Interviewer: What surface does this nanobody cover on its target, a DUF4258 domain-containing protein?

Designer: It covers the N-terminus, the end of a helix with the loop that follows, and several neighbouring strands. All the structures and binding outcomes here are computed, not measured.

Interviewer: The target sequence is: MKIEFTDHAEDKFLILEEHNFLIDKETVIKTINEPDKTVAGRKGRLIAQKAIDEKHLLRVVYEIKNYRIIIVTFYPTRRSRHEDKI

The starting binder, numbered sequentially along its chain, is: QVQLQESGGGLVQPGGSLRLSCAASGRNLSRRYLSWFRQAPGKEREFVATAGPGGGGTFYADSVQGRFTVSRDNAKNTVYLQMNSLKPEDTAVYYCAINRSATGGYMDFYWGQGTQVTVSS

The two are predicted to dock like this:
Amino acid sequence: MKIEFTDHAEDKFLILEEHNFLIDKETVIKTINEPDKTVAGRKGRLIAQKAIDEKHLLRVVYEIKNYRIIIVTFYPTRRSRHEDKI
Amino acid sequence: QVQLQESGGGLVQPGGSLRLSCAASGRNLSRRYLSWFRQAPGKEREFVATAGPGGGGTFYADSVQGRFTVSRDNAKNTVYLQMNSLKPEDTAVYYCAINRSATGGYMDFYWGQGTQVTVSS
Repeated sequence: MKIEFTDHAEDKFLILEEHNFLIDKETVIKTINEPDKTVAGRKGRLIAQKAIDEKHLLRVVYEIKNYRIIIVTFYPTRRSRHEDKI
Repeated sequence: QVQLQESGGGLVQPGGSLRLSCAASGRNLSRRYLSWFRQAPGKEREFVATAGPGGGGTFYADSVQGRFTVSRDNAKNTVYLQMNSLKPEDTAVYYCAINRSATGGYMDFYWGQGTQVTVSS
């Protein structure tokens, strides 16, 4: 099943690097394949969430269409001690 | 190694219901997507529904939204597909799938053997 990135998702790598977040494609792919948690997003999208270090999670927004996984966007967010449930 | 055994397929009239089950043997699957796909003759295999890990959400293809319900029982390593208001276009081989690995821009799955669902008078 092929994994594709939207143009917006491709742009996120550079944007995050400019803000001192170095996220590579492998980390995004690992987040969707081995998430700590998934939740329903808007309009038939899924959100995969995975801890990436002691202070941050990665959230990846994606869709499944036909026989493809489409990564729409992703972003880091800070972990909270009350939100670290697995 | 993971083995998947689907059951519950059969012949049903339009508007009828069926419940598919898929039992997985082997490992703890609580951190995996437990999914259903289907393939009609002459068509590509298509996504139907998934039950995400971690008590997460369910997700459905547009064509089955509101008619099908996916659920999972982590204690039994089992995923279910309740199919209501069945239509002739739902006729397909239904496959259980569990994500295996993802590298190089592809996600791999373990696949069951499939169960035939036929919706016809």

What happens to binding when the binder carries P53Y?

Designer: It probably deteriorates. Pro53, in CDR2, rests against the target's Pro35 and Thr38, and its backbone hydrogen-bonds to Thr38. The tyrosine mutant has no reliable bound arrangement. Proline's compact, rigid ring may help position that backbone, so the starting design remains the current lead.

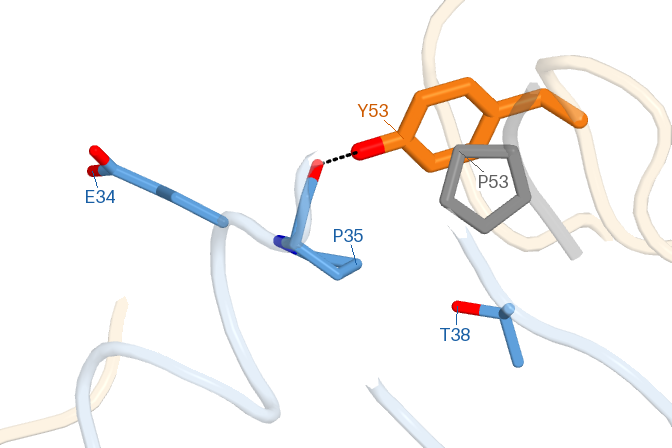
P53Y near the target's Glu34, Pro35 and Thr38, with the old side chain gray, the new one orange and target residues blue. Dashes in these pictures mark polar contacts in a single prediction; the description keeps to bonds found in a majority of the models.

Interviewer: Can F109Y be regarded as beneficial?

Designer: No, it is predicted to be highly detrimental. Phe109, in CDR3, lies against the target's Met1, and with tyrosine the binder finds no dependable fit. Only a hydroxyl is added, which suggests that a polar tip is unwelcome beside this greasy side chain. We keep phenylalanine.

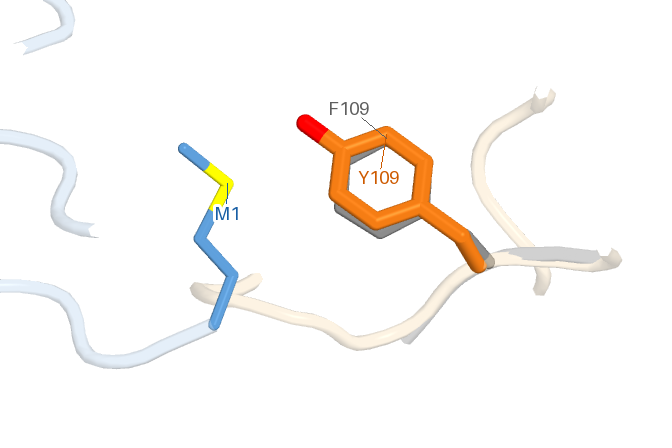
F109Y, overlaid on the earlier pose, beside the target's Met1.

Interviewer: Would F109P make the binder better?

Designer: Probably not; it looks far worse. Proline removes the aromatic ring that touches the target's Met1 and restricts the loop's backbone. Either change could explain why the complex becomes uncertain, and the substitution is dropped.

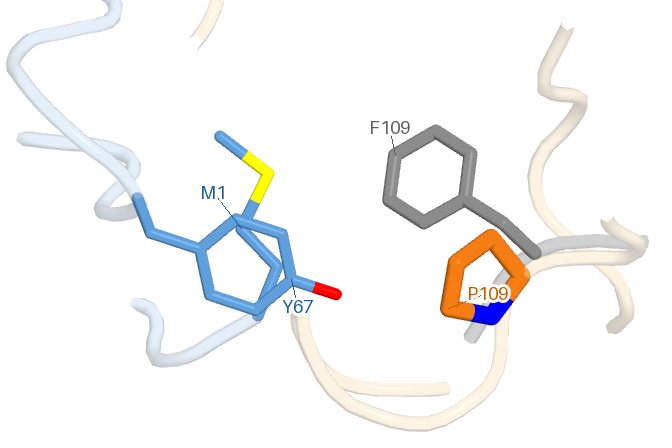
F109P, overlaid on the earlier pose, with the target's Met1 and Tyr67.

Interviewer: Tighter or looser binding after F109V?

Designer: Much looser, by prediction, with no convincing placement on the target. Valine is hydrophobic but short and branched, so it may not cover the target's Met1 as a flat ring does. Phe109 stays, apparently for both its shape and its nonpolar character.

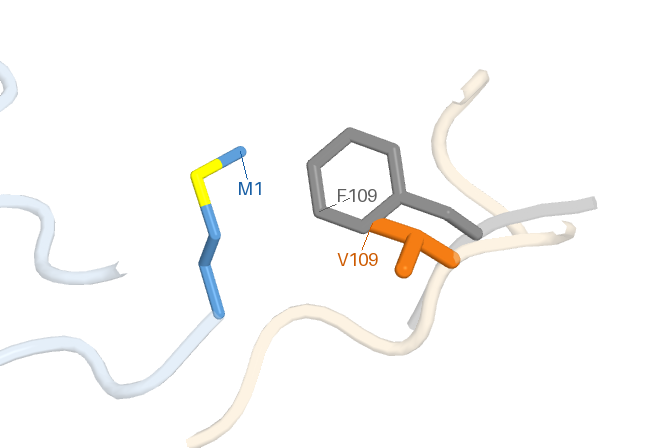
F109V next to the target's Met1.

Interviewer: Can you tell me whether G52R improves or worsens binding?

Designer: It is expected to worsen it greatly. Gly52, in CDR2, only grazes the target's Thr38. Arginine would bring a long, charged side chain toward the target's Val39 and Leu46, with its Arg45 nearby. That chemical mismatch may be why no clear binding mode emerges. The current lead stands.

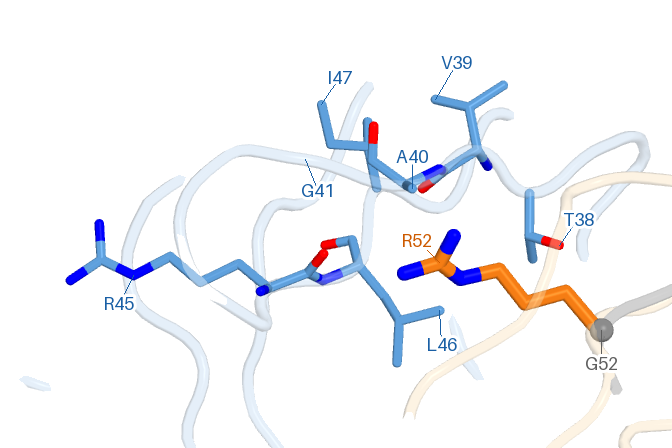
G52R, overlaid on the earlier pose, among the target's Thr38, Val39, Arg45 and Leu46.

Interviewer: Would ordering G105M give me a better binder than I have now?

Designer: No, probably a worse one. Gly105, in CDR3, forms a backbone-to-backbone hydrogen bond with the target's Ile3. Methionine leaves the binder's position in doubt, perhaps because a long side chain is hard to accommodate where the chains run so close. It is not carried forward.

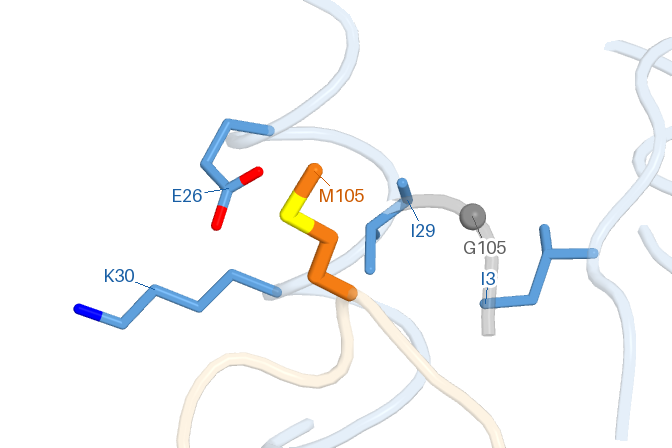
G105M, overlaid on the earlier pose, near the target's Ile3, Glu26, Ile29 and Lys30.

Interviewer: What happens to binding with G105K?

Designer: It probably deteriorates sharply, and the backbone pairing with the target's Ile3 can no longer be placed with confidence. Lysine is long like methionine, and adds a positive charge near the target's Ile29 and Lys30, which may compound the problem. Gly105 remains.

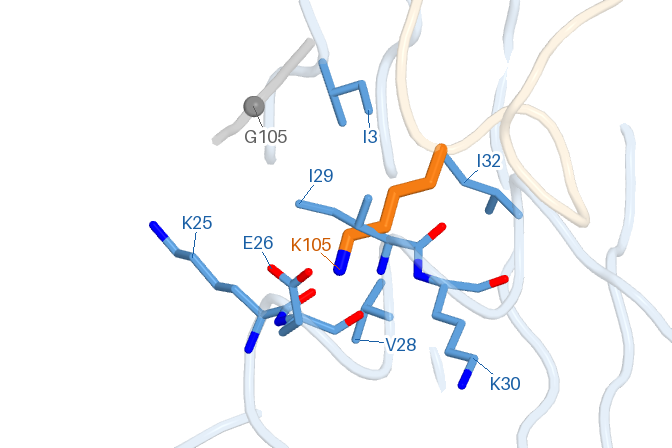
G105K, overlaid on the earlier pose, with the target's Ile3, Ile29, Lys30 and Ile32.

Interviewer: Can R31Y be regarded as beneficial for engaging the target?

Designer: No, it is predicted to be inconsequential. Arg31, in CDR1, makes a salt bridge with the target's Asp36, while tyrosine makes no lasting contact. The backbone hydrogen bond from the binder's Pro53 to the target's Thr38 also disappears. The contacts don't explain why these losses cost so little. With no gain, the current lead stays.

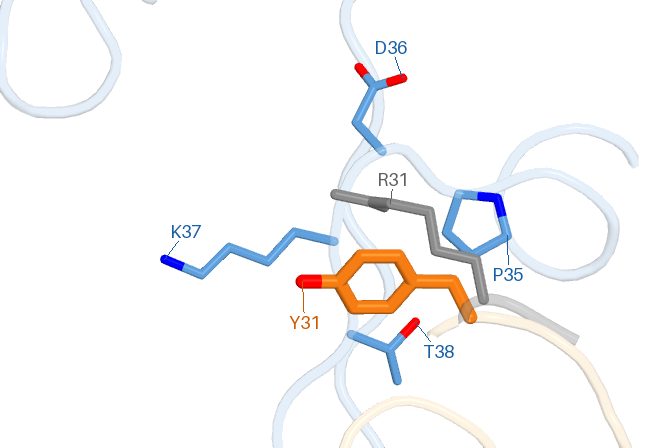
R31Y near the target's Pro35, Asp36 and Lys37, with the old binder overlaid on the new pose.

Interviewer: Would G56D make the binder better?

Designer: Probably not; it looks much worse. Gly56 belongs to a run of glycines in CDR2 and just brushes the target's Thr38. The aspartate mutant has no trustworthy bound structure. The loop may need glycine's backbone freedom, or may lack room for a carboxylate, so glycine is retained.

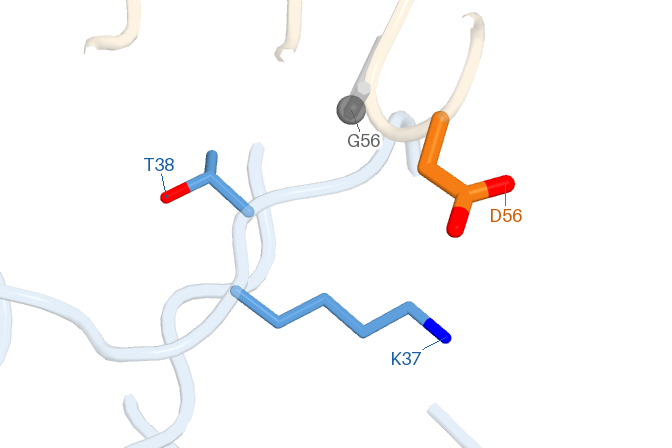
G56D beside the target's Lys37 and Thr38.

Interviewer: Tighter or looser after G105N?

Designer: Neither, really, in the prediction. Asparagine preserves the backbone hydrogen bond to the target's Ile3 and adds no new contact. It is shorter than methionine or lysine and readily adopts backbone angles typical of glycine, which may explain the tolerance. The current lead keeps Gly105.

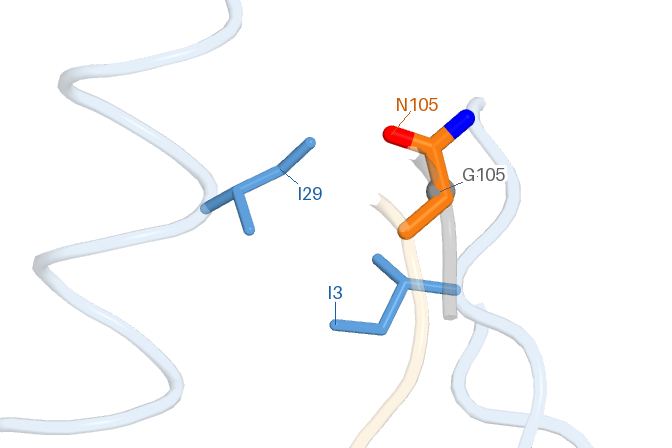
G105N with the target's Ile3 and Ile29.

Interviewer: Does R31K improve or worsen binding?

Designer: Neither; it looks neutral in the prediction. Lysine keeps the positive charge, yet it does not maintain arginine's salt bridge to the target's Asp36 or any other steady contact. Together with the tyrosine mutant, that suggests the bridge contributes little. Arg31 stays by default.

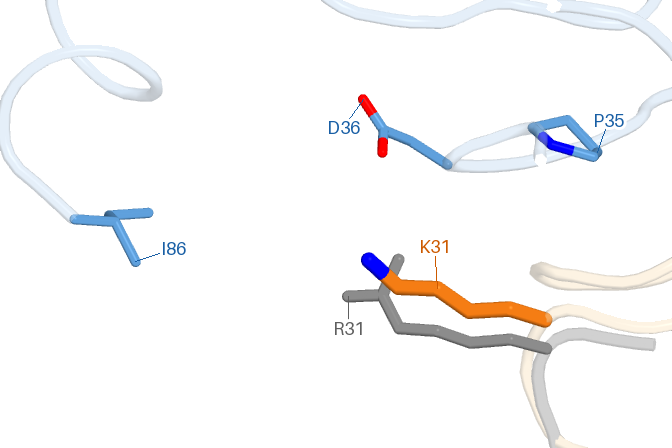
R31K with the target's Pro35, Asp36 and Ile86.

Interviewer: Would ordering N99T give me a better binder?

Designer: No, the expectation is a far worse one. Asn99, in CDR3, hydrogen-bonds to both the backbone and the side chain of the target's Asn33. With threonine, the complex is poorly defined. Threonine is polar too, but its hydroxyl probably cannot match the reach and geometry of an amide. We keep Asn99.

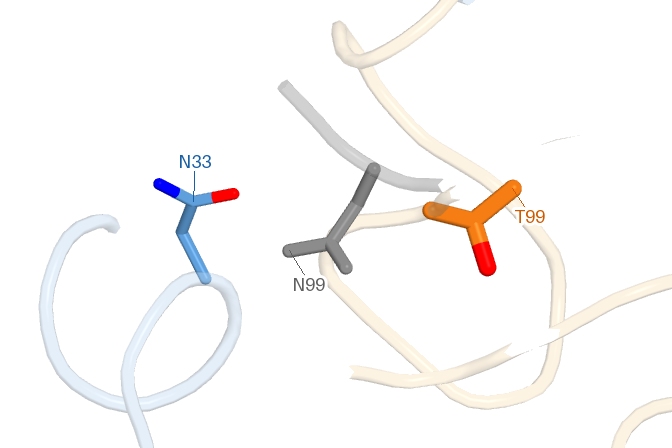
N99T, overlaid on the earlier pose, facing the target's Asn33.

Interviewer: What happens to binding when the binder carries G54D?

Designer: It probably deteriorates. Gly54, in CDR2, lightly touches the target's Asp36 and Lys37, and the mutant settles into no reliable position. The new carboxylate could be repelled by Asp36, or the loop could miss glycine's flexibility. The starting design is still the current lead.

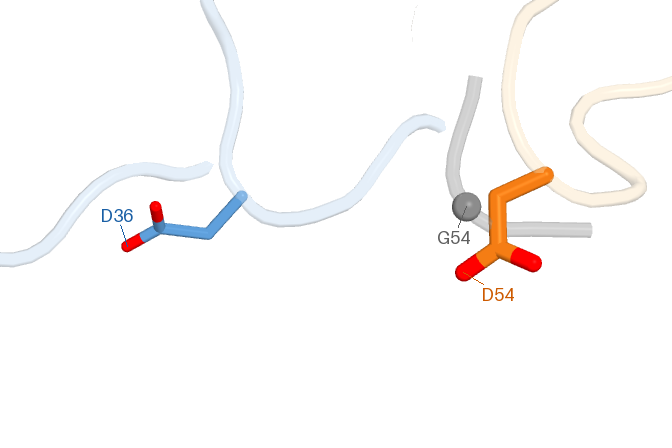
G54D near the target's Asp36.

Interviewer: Can G104T be regarded as beneficial?

Designer: Yes, it is predicted to be beneficial. Gly104, in CDR3, has no steady contact, and threonine only skims the target's Ile29, so the larger changes lie elsewhere. The binder's Ser101 gains a hydrogen bond to the target's Glu34, and the backbone of its Tyr106 gains one to the target's Asn33.

In exchange, the binder's Asn99 loses its bond to the Asn33 side chain, Ala102 leaves that same residue, and Tyr33 stops packing against the target's Ile32. I infer that branched threonine steers the loop into a more favorable shape. This mutant becomes the current lead.

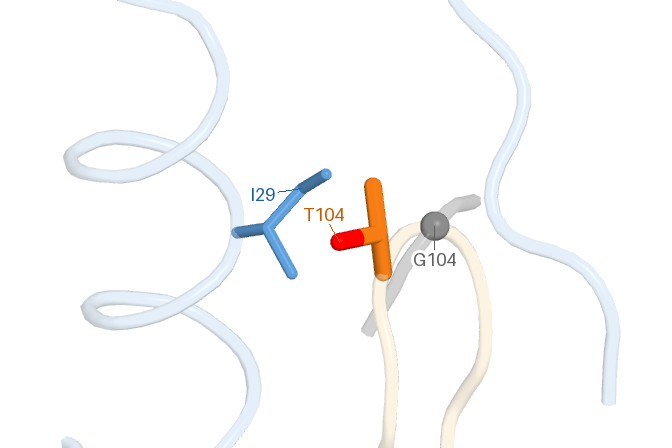
G104T beside the target's Ile29.

Interviewer: Would adding G56E make that binder better?

Designer: Probably not; it looks far worse. In the current lead, Gly56 sits at the edge of contact with the target's Thr38 and Val39, and glutamate leaves no credible fit. Both acidic residues fare badly here, though that cannot separate the effect of charge from the loss of glycine. We keep G104T alone.

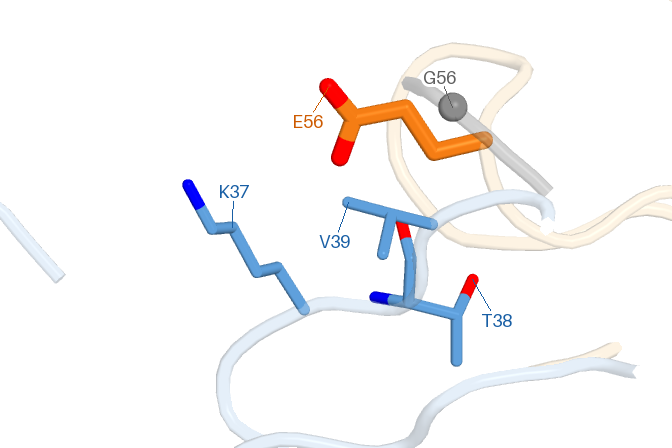
G56E, overlaid on the earlier pose, with the target's Lys37, Thr38 and Val39.

Interviewer: Tighter or looser binding after G52L?

Designer: Much tighter, by prediction. Where glycine hardly reaches the target's Thr38, leucine nestles against Thr38, Val39 and Leu46. Given the arginine result, this patch seems to have room for a side chain, provided it is nonpolar and moderate in size.

Elsewhere, the binder's framework residues Glu44 and Arg45 come to rest on the target's Tyr67, and its Tyr33 trades packing on the target's Tyr62 for Ile32. The hydrogen bonds from the binder's Pro53 to Thr38 and from its Ser101 to Glu34 are lost. The current lead now carries G104T+G52L.

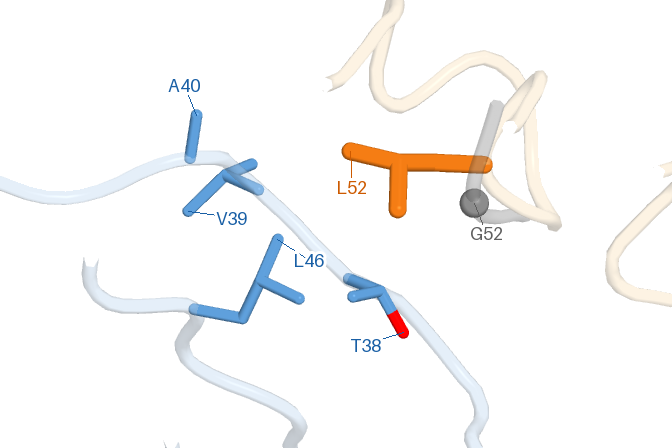
G52L among the target's Thr38, Val39, Ala40 and Leu46.

Interviewer: Can you tell me whether Y33N improves or worsens binding?

Designer: It is expected to worsen it severely. The binder's Tyr33, in CDR1, packs against the target's Ile32, Pro35 and Thr38, while hydrogen-bonding to Thr38, Tyr62 and the backbone of Ile32. The asparagine mutant cannot be placed reliably. An amide can form hydrogen bonds, but probably lacks the length and ring surface for this site. Tyr33 stays.

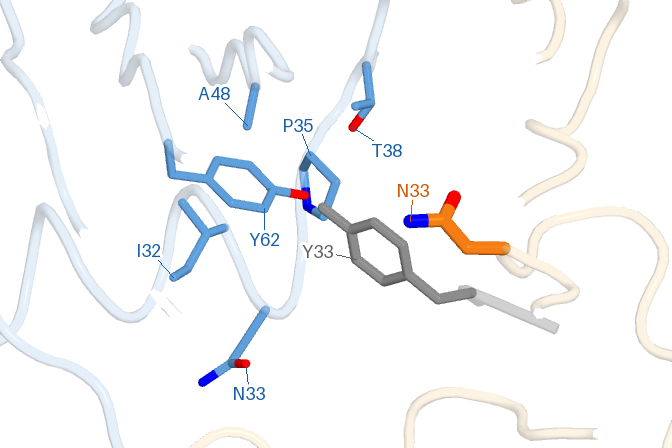
Y33N with the target's Ile32, Pro35, Thr38 and Tyr62.

Interviewer: Would ordering A102G give me a better binder than I have now?

Designer: Yes, a better one is predicted. Ala102, in CDR3, leans on the target's Asn33, whereas glycine uses its backbone to hydrogen-bond to Asn33 and Glu34. Removing the methyl probably lets the loop turn or approach more closely. The binder's Ser101 now packs against the target's Glu34, its Thr103 meets Lys30, and its Pro53 regains the backbone bond to Thr38.

The binder gives up Tyr33's packing on Ile32, Met107's packing on Ile3, and an intermittent bond from Asn99 to the Asn33 side chain. The substitution is kept.

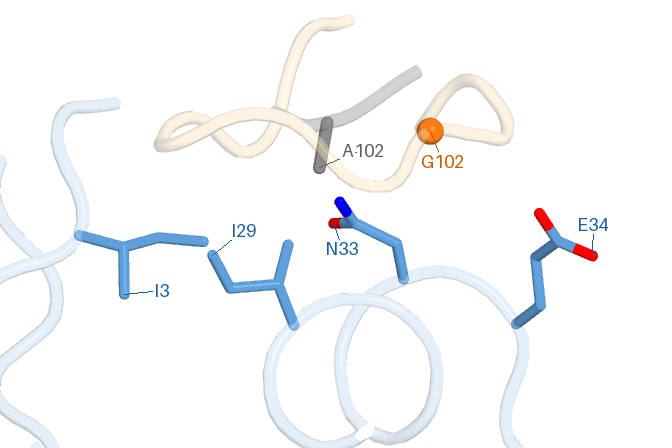
A102G with the target's Ile3, Ile29, Asn33 and Glu34.

Interviewer: Which design comes out best overall?

Designer: G52L+A102G+G104T. It is predicted to bind far better than the starting design, with a confidently modelled interface. Its sequence is: QVQLQESGGGLVQPGGSLRLSCAASGRNLSRRYLSWFRQAPGKEREFVATALPGGGGTFYADSVQGRFTVSRDNAKNTVYLQMNSLKPEDTAVYYCAINRSGTTGYMDFYWGQGTQVTVSS

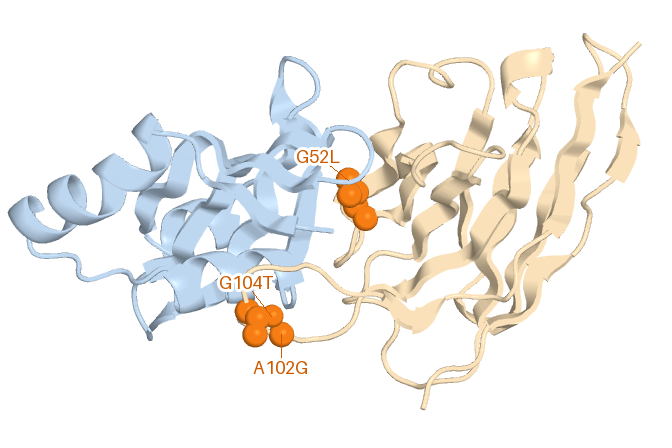
The whole final complex, with the target pale blue, the binder pale orange and the side chains that differ from the start as orange spheres.

Interviewer: So what does this target want from a binder?

Designer: The predictions favor nonpolar packing supported by well-placed hydrogen bonds. On the binder, that means leucine at 52 against the target's Thr38, Val39 and Leu46, proline at 53, and tyrosine at 33 to supply both a ring and a hydroxyl. Phenylalanine at 109 covers the target's Met1. The binder's Phe37, Phe47, Phe59 and Trp111 add aromatic contacts, though no mutant tests them.

In CDR3, they favor asparagine at 99 and glycine at 102 to engage the end of the target's helix, and threonine at 104, probably to shape the loop. Glycine or asparagine suits 105, whose backbone, like that of the binder's Met107, pairs with the target's N-terminal segment. Position 31 appears forgiving.

They disfavor arginine at 52, a bulky ring at 53, acidic replacements for the glycines at 54 and 56, and long side chains at 105. At 33, 99 and 109, even substitutes that keep part of the original chemistry are predicted to weaken binding greatly.